Designing a nanobody against maize HSL2

The target is the LRR receptor-like serine/threonine-protein kinase HSL2 from Zea mays: MTPFVVDLGFGEESILQGLTEANIVGRGGSGRVYRVTFTNRLNGAAGAVAVKQIRTAGKLDGKLEREFESEAGILSNVWHINIVRLLCCLSNTEAKLLVYDYMDNGSLDKWLHGDALAAGGHPIVARARSARRAPLDWPTRLKVVVDAAQGLCYMHHICVPPIVHRDVKTSNILLDSVFRAKVADFGLARMLAQAGAP

The starting nanobody, numbered sequentially along its chain, is: QVQLQESGGGLVQAGGSLRLSCAASGNLDSYYGMGWYRQAPGKEREFVAGIRRDKGNYADSVKGRFTISRDNAKNTVYLQMNSLKPEDTAVYYCAAQLITTPDDYWGQGTQVTVSS

This is the structural model for those sequences.
Amino acid sequence: MTPFVVDLGFGEESILQGLTEANIVGRGGSGRVYRVTFTNRLNGAAGAVAVKQIRTAGKLDGKLEREFESEAGILSNVWHINIVRLLCCLSNTEAKLLVYDYMDNGSLDKWLHGDALAAGGHPIVARARSARRAPLDWPTRLKVVVDAAQGLCYMHHICVPPIVHRDVKTSNILLDSVFRAKVADFGLARMLAQAGAP
Amino acid sequence: QVQLQESGGGLVQAGGSLRLSCAASGNLDSYYGMGWYRQAPGKEREFVAGIRRDKGNYADSVKGRFTISRDNAKNTVYLQMNSLKPEDTAVYYCAAQLITTPDDYWGQGTQVTVSS
């Protein structure tokens, strides 16, 4: 386990024990995302992390390896309130793991789902489901957009070398417990060379 | 509970210097990152400087003029502001995140006013 801070208050064993089917909260082409809970040693409180497992099924996919290295290399040395925190990474014989804060309110796209149908007409099915969720009000939507823009501005203009995300979309904007937006998923991001081209 | 106390703001002439201090509760090693944001009237709060793993990052508008540092013995983060310009006039906020939670913690802000 490679921690990116002095003391996390949890260890590798807590992470590995949490990689169960019941804890899966997402699946994708690069692997699985788990929600792992633990008691944090530093404060005695319940904590949660998101664990992104990159598939390496005995042989490393060169693309997935580069995405893992890109994300770890970018996020291990940055700090901004609108950028997701990478806490540690782990490698074992079966997979590579990226460990982040768990974002209680998930991705922005789940809060906008179904509302695109209302823009032009009368959605048959999504209307019933949308009526059961608290909608994201306009002040919160504006705050989220500003938050995301500030995170991207940090990456593009403040980081040295500049970092281009290359995959900005609503599923890559995560929301914490108070709806503060964090930019996530830097697997396709690139650090620009100082002299020349993107 | 995290407490951040800013000090060192004030009125200064262009070309002058100020040092802002942010005294933090607890050991600085319990923080994931710390830094400074500023907000001028009618503008959004913007990043100024941050420090993580002893590496500082700076907004383009302050590079070469401002230096962020920390003193673990005093549990304090500093922002040394040199060659101040009227455009640096703002309320400066200390911001931090603990390792154990993704929550953002903010100080009360300190006014910096740079006269021409």
């Amino acid at each position: 386990m490679t921690p990116f801070v002095v003391d996390l208050g949890f260890g590798e064993e807590s992470i590995l024990q949490g990689l169960t089917e019941a804890n899966i909260v997402g699946r994708g082409g690069s692997g699985r995302v788990y929600r792992v809970t633990f008691t944090n040693r530093l404060n005695g409180a319940a904590g949660a992390v998101a664990v992104k497992q990159i598939r390496t099924a005995g042989k490393l996919d060169g693309k997935l390896e580069r995405e893992f290295e890109s994300e770890a290399g970018i996020l291990s040395n940055v700090w901004h309130i609108n950028i997701v925190r990478l806490l540690c990474c782990l490698s074992n014989t079966e997979a590579k793991l990226l460990v982040y804060d768990y974002m209680d309110n998930g991705s922005l796209d789940k809060w906008l789902h179904g509302d695109a149908l209302a823009a032009g007409g009368h959605p048959i099915v999504a209307r019933a489901r949308s009526a059961r969720r608290a909608p994201l009000d306009w002040p919160t939507r504006l705050k989220v957009v500003v938050d995301a823009a500030q995170g991207l501005c940090y990456m593009h203009h403040i980081c040295v070398p500049p970092i281009v995300h290359r995959d900005v979309k609503t599923s890559n904007i995560l929301l914490d417990s108070v709806f503060r937006a964090k930019v996530a998923d830097f697997g396709l991001a690139r650090m620009l060379a100082q002299a020349g081209a993107p | 509970q995290v407490q951040l106390q800013e000090s060192g703001g004030g009125l200064v002439q262009a070309g002058g210097s100020l040092r802002l201090s942010c005294a933090a509760s607890g050991n600085l090693d319990s923080y994931y990152g710390m830094g400074w944001y500023r907000q001028a009237p009618g503008k959004e709060r913007e990043f100024v400087a941050g420090i993580r793993r002893d590496k500082g990052n700076y907004a383009d508008s302050v590079k070469g003029r401002f230096t962020i540092s920390r003193d673990n013995a005093k549990n304090t983060v500093y922002l040394q502001m040199n060659s101040l310009k009227p455009e640096d006039t703002a309320v400066y906020y200390c911001a931090a995140q603990l390792i154990t939670t993704p929550d953002d913690y903010w100080g009360q802000g300190t006014q910096v006013t740079v006269s021409s």

All structures here are computed, and the binding outcomes are predictions drawn from them, not measurements.

Problem: Which way does predicted affinity move with A59F, in the binder's CDR2?

Solution: Upward. A59 touches only the target's I158, whereas F59 also reaches H157. The ring probably covers surface that a methyl group leaves exposed. This mutant becomes the working design.

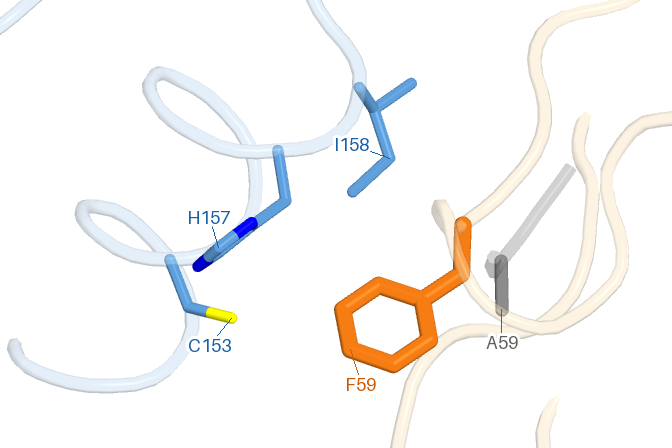
A59F near target C153, H157 and I158, with the old side chain gray, the new one orange and target residues blue. Only one of the repeated predictions is pictured each time, with dashes for its possible hydrogen bonds; the text counts only contacts that most of the models share.

Problem: Would G35L in CDR1, Y58F in CDR2 and D104N in CDR3 together be a gain or a loss for binding?

Solution: A large predicted loss. Beforehand, G35 grazes the target's W79, Y58 lies at the edge of H157 and I158, and D104 touches I81 and forms a salt bridge with R180. The mutant cannot be placed reliably on the target. Crowding at 35 or the missing charge at 104 could be responsible, but this mutant cannot separate them.

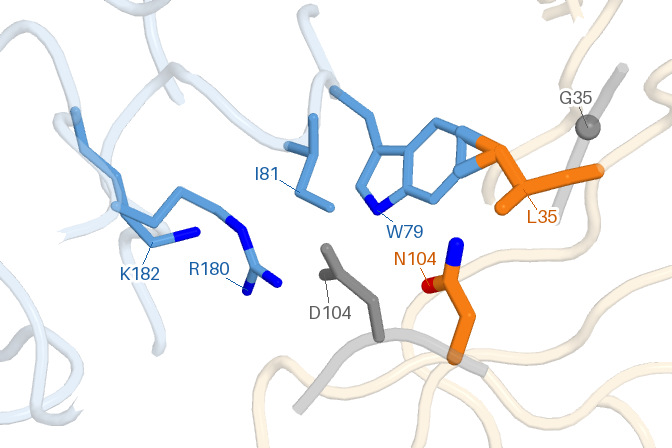
D104N and G35L with target W79, I81, R180 and K182.

Problem: How does G33P, in CDR1, affect the computed favourability of binding?

Solution: It falls sharply. G33 just brushes the target's W79, and with proline no trustworthy complex emerges. Glycine is small and flexible, so a rigid ring may deny the loop the room or shape it needs.

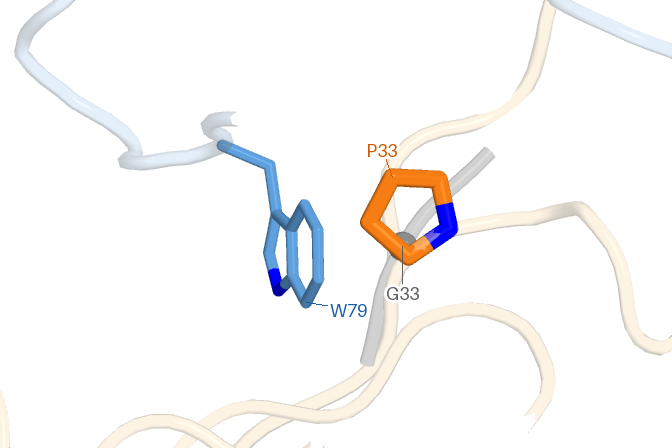
G33P beside target W79.

Problem: After Y58R, in CDR2, is the nanobody a worse binder than the working design?

Solution: No, it is predicted to bind better. Y58 only skims the target's H157 and I158, and R58 makes no lasting contact, so the effect seems indirect. Binder residues D54, F59 and P102 pick up target V5, V78 and M103 respectively, while the binder's Y32 lets go of L86 and L87. These shifts do not clearly explain the gain. Y58R joins the working design.

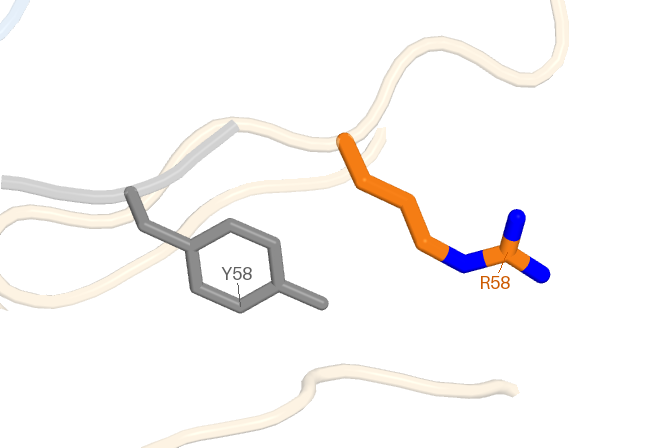
Y58R, with the old binder laid onto the new pose and no target residue near enough to draw.

Problem: Could G33D, in CDR1, cost the binder some of its grip?

Solution: Yes, the modelled grip loosens greatly. Where glycine hardly meets the target, D33 presses against W79 and forms a salt bridge with R85. However, the neighbouring binder residue Y32 loses target V5, W79 and R85. As with proline, a side chain here seems to disturb the loop, and a new charge pair does not compensate.

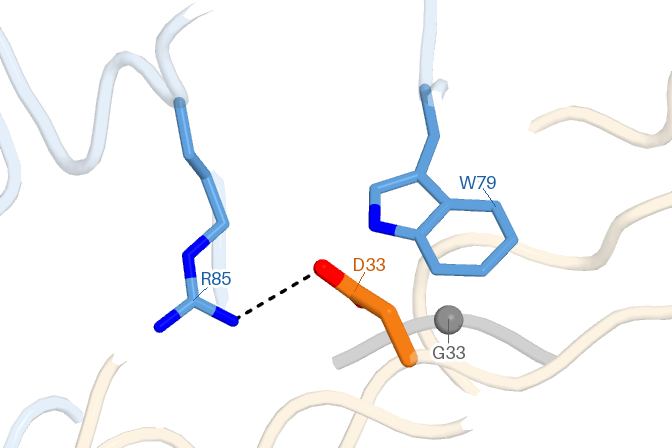
G33D with target W79 and R85.

Problem: In which direction does Y32W, in CDR1, move the predicted affinity?

Solution: Nowhere; it stays about level. Tyrosine rests on the target's V5, W79 and R85, and tryptophan on R85 and L87. Either ring can lie against the arginine, so the exchange looks like an even trade. The working design keeps Y32.

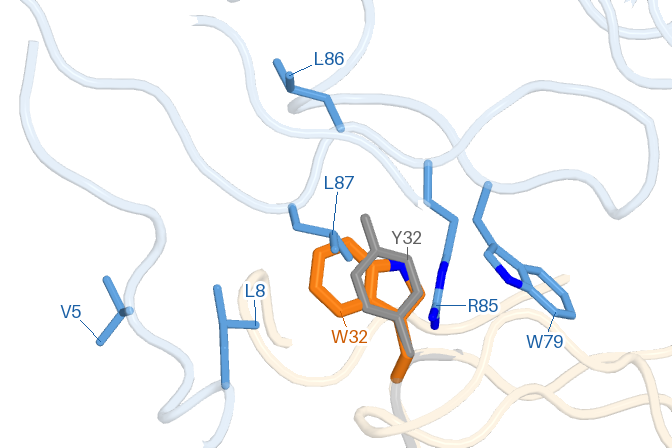
Y32W among target V5, W79, R85 and L87.

Problem: Would the CDR3 mutations Q97D, I99Q and T100R add up to a gain or a loss?

Solution: A predicted loss. D97 keeps the glutamine's hydrogen bond to the target's W79 and adds a salt bridge with R85. But Q99 touches V5 in place of isoleucine's contact with L8 and backbone bond to R85, and R100 keeps L42 while dropping N43. Polar side chains may suit this leucine-lined stretch poorly, though no single mutation can be blamed.

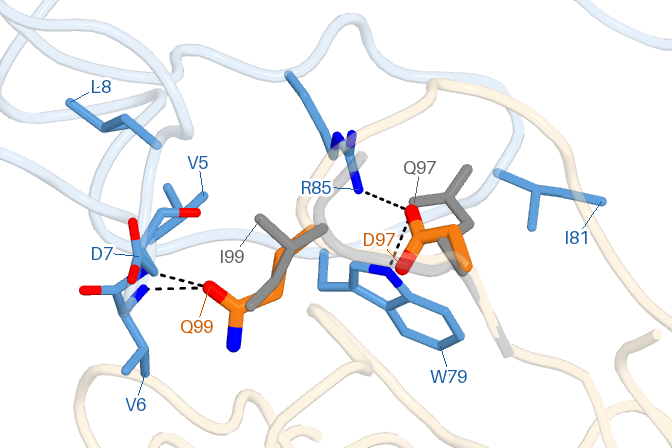
I99Q and Q97D with target V5, L8, W79 and R85.

Problem: What happens to the favourability of binding with Y32W and M34V in CDR1, plus D104Y in CDR3?

Solution: It goes up in the prediction. W32 again trades the target's V5 and W79 for L87, and position 34 remains marginal to W79. Y104 gives up the aspartate's salt bridge with R180, but lies against W79 and I81 and hydrogen-bonds to W79 and the backbone of I81. A ring tipped with a hydroxyl suits such a site, making D104Y the likeliest contributor, although it is not isolated. All three mutations enter the working design.

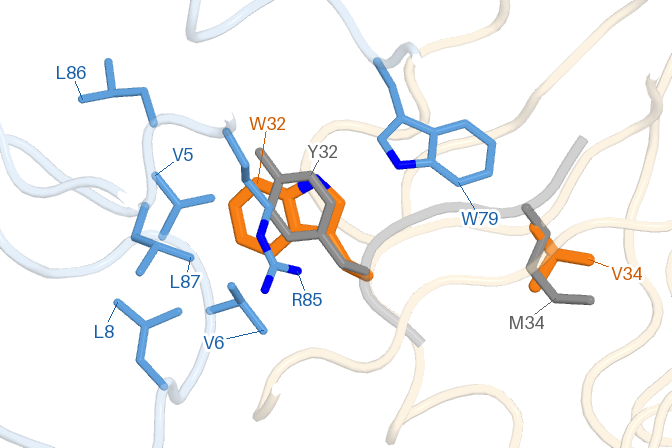
Y32W and M34V with target V5, W79, R85 and L87.

Problem: Do W32Y and V34A in CDR1, with F59A in CDR2, make a worse binder than the working design?

Solution: Yes, it is expected to bind worse. Y32 exchanges the target's L87 for W79 and a hydrogen bond to the L86 backbone, and A34 stays as peripheral as valine. F59, which now sits against target N77, V78 and W79, gives way to an alanine that holds nothing steadily. Losing that ring is a plausible cause, in keeping with the earlier benefit of A59F.

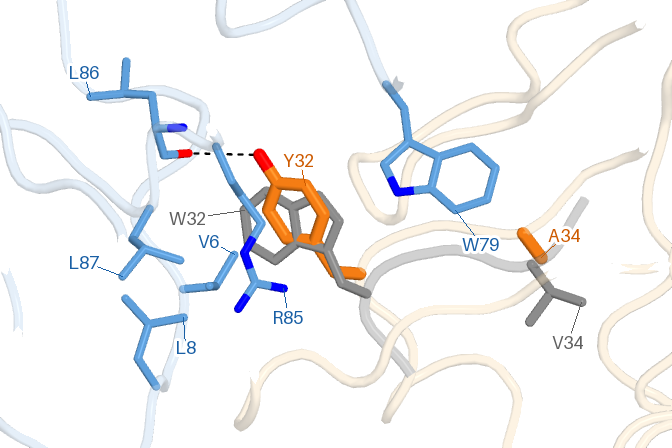
W32Y and V34A with target W79, R85, L86 and L87.

Problem: Could W32D and G35S in CDR1, with Q97E in CDR3, weaken the binder's hold?

Solution: Yes, the predicted hold loosens. Both new acids form salt bridges with the target's R85, and S35 leans on W79 more than glycine does. Yet D32 lacks the tryptophan's contact with L87, E97 comes near the like charge of target D101, and the binder's R52 loses its backbone bonds to S76 and V78. Together these costs may outweigh the charge pairing.

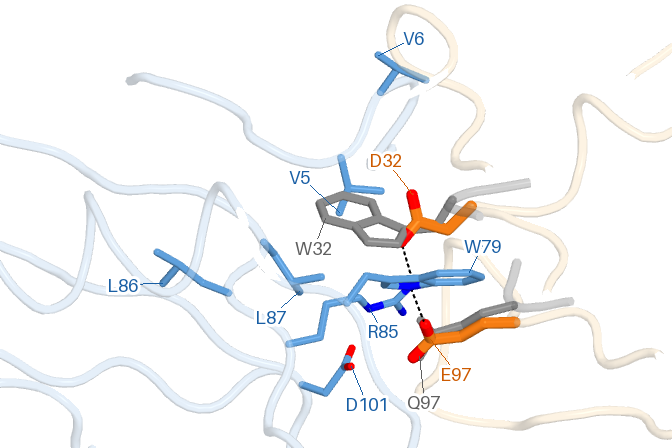
W32D and Q97E with target V5, W79, R85, L87 and D101.

Problem: Which way does G50L, in CDR2, send the computed affinity?

Solution: Downward. G50 scarcely reaches the target's W79, while L50 sits against it, with no other notable change. The contacts alone do not explain the drop, but leucine may intrude on space that the target's ring needs.

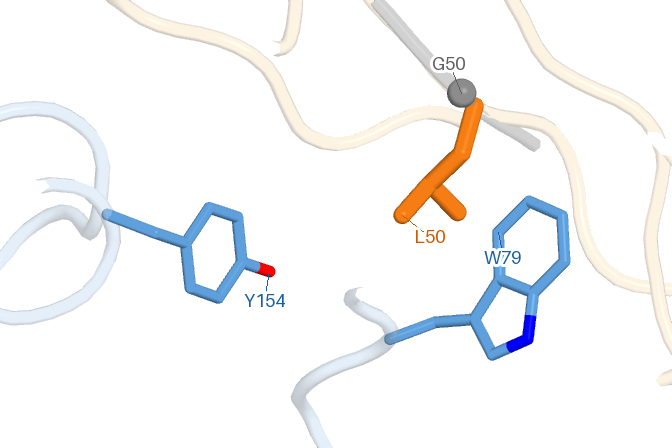
G50L with target W79 and Y154.

Problem: Is combining Q97A, P102S and Y104S, all in CDR3, a gain or a loss?

Solution: A loss, by prediction. A97 still touches the target's W79 but lacks the glutamine's hydrogen bond to it and contact with R85. S102 meets target D101 as proline does. S104 is too short to keep the tyrosine's bonds to W79 and I81. Stripping these interactions around W79 probably does the damage, though each mutation's share is unknown.

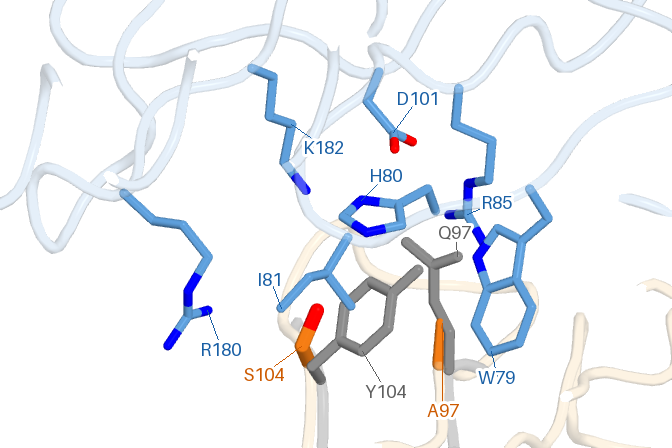
Y104S and Q97A with target W79, I81 and R85.

Problem: How is the favourability of binding affected by V34E in CDR1, R53V in CDR2 and I99V in CDR3?

Solution: It is essentially unaffected in the model. Position 34 stays on the fringe of the target's W79, and V53 loses the arginine's contact with V6. V99 drops the backbone bond to R85 but keeps L8 and adds V6, as suits another small hydrophobic residue. These positions appear tolerant, unless the effects cancel. The working design is unchanged.

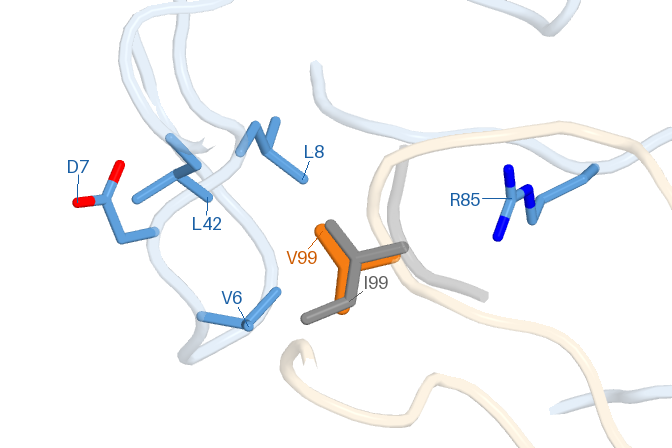
I99V with target V6, L8 and R85.

Problem: Does G33T, in CDR1, leave a worse binder than the working design?

Solution: Yes, predicted binding is far worse. T33 contacts the target's W79 more fully than glycine, and so do binder residues Y37 and F47. But the binder's Q97 no longer lies against that ring, and R52 loses its bond to the V78 backbone. Proline, aspartate and threonine all fare badly, which points to a need for glycine's size or flexibility.

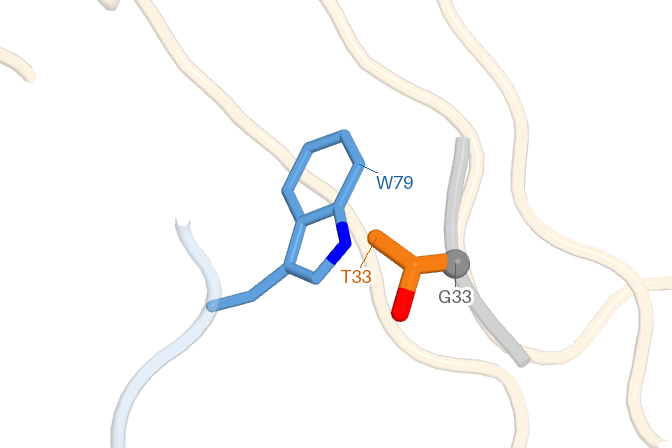
G33T beside target W79.

Problem: Could W32Y in CDR1, with L98R and Y104D in CDR3, cost the binder any grip?

Solution: Yes, the predicted grip loosens drastically. In the working design, W32 rests on target R85 and L87, the L98 backbone bonds to R85, and Y104 engages W79 and I81. The mutant has no dependable bound position, so its contacts are unknown. A positive charge near R85 and removal of the ring at 104 are both suspects.

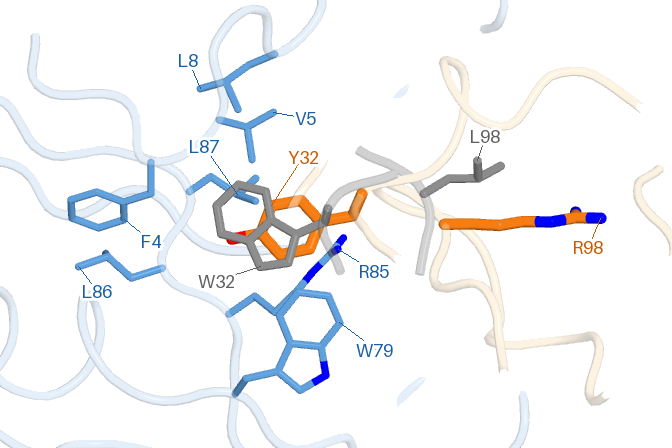
W32Y and L98R with target W79, R85 and L87.

Problem: Where does predicted affinity go with G35L alone, in CDR1?

Solution: Steeply downward. Leucine pushes against the target's W79, which glycine only grazes, and binder residues Y37 and Y104 both lose their hydrogen bonds to the target's I81 backbone. The added bulk seems to prise the surfaces apart. It could also account for the poor result when G35L accompanies Y58F and D104N.

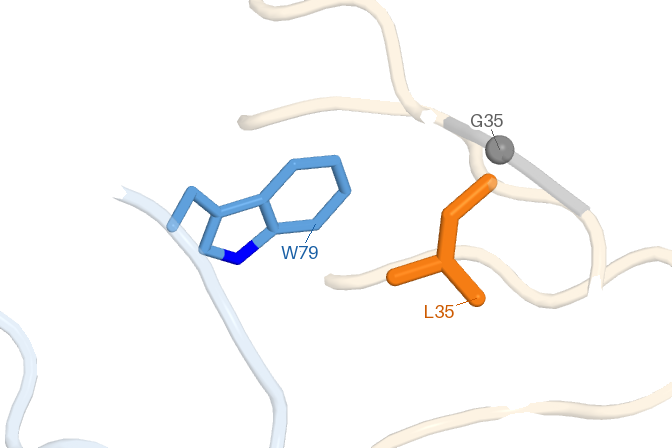
G35L beside target W79.

Problem: Would W32Y alone, in CDR1, be a gain or a loss?

Solution: Neither; predicted binding is about the same. Tyrosine keeps the target's R85 and swaps L87 for W79. The two rings again look interchangeable, suggesting that the earlier combinations containing W32Y suffer from their other mutations. W32 stays.

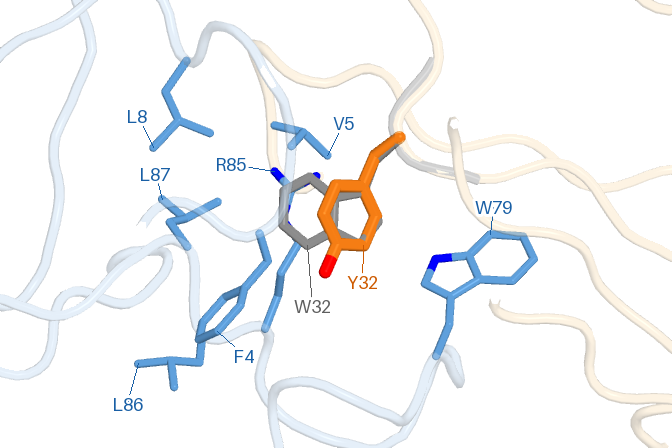
W32Y among target W79, R85 and L87.

The best design overall carries Y32W, M34V, Y58R, A59F and D104Y. It has a confidently modelled interface and is predicted to bind far better than the start: QVQLQESGGGLVQAGGSLRLSCAASGNLDSYWGVGWYRQAPGKEREFVAGIRRDKGNRFDSVKGRFTISRDNAKNTVYLQMNSLKPEDTAVYYCAAQLITTPDYYWGQGTQVTVSS

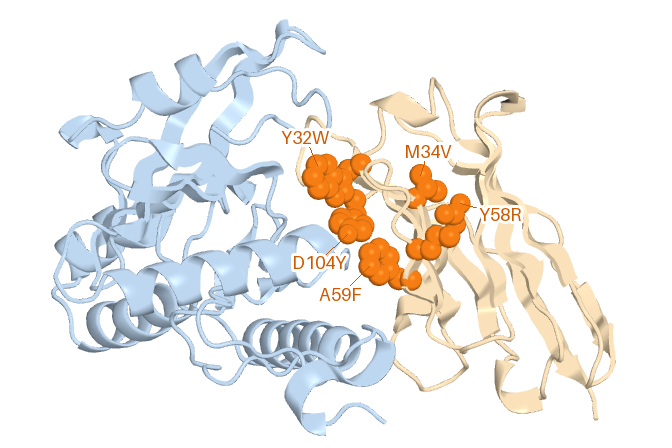
The whole final complex, with the target pale blue, the binder pale orange and side chains that differ from the start as orange spheres.

The predictions favor a binder that surrounds the target's W79 while leaving it room. That means glycine at binder positions 33, 35 and 50, phenylalanine at 59 against target N77 to W79, and probably glutamine at 97 and tyrosine at 104 for hydrogen bonding. Binder Y37 and Y104 hold the backbone of target I81, R52 holds that of S76 and V78, and F47 covers H80, Y154 and I158. Arginine is preferred to tyrosine at 58, for unclear reasons.

At the target's R85, the predictions favor either tyrosine or tryptophan at binder position 32, along with backbone hydrogen bonds from CDR3. A small hydrophobic residue at 99 seems to suit target L8. Avoid filling the glycine positions, shrinking the rings at 59 and 104, or relying on acids aimed at R85: every mutant that gains a salt bridge there is predicted to bind worse.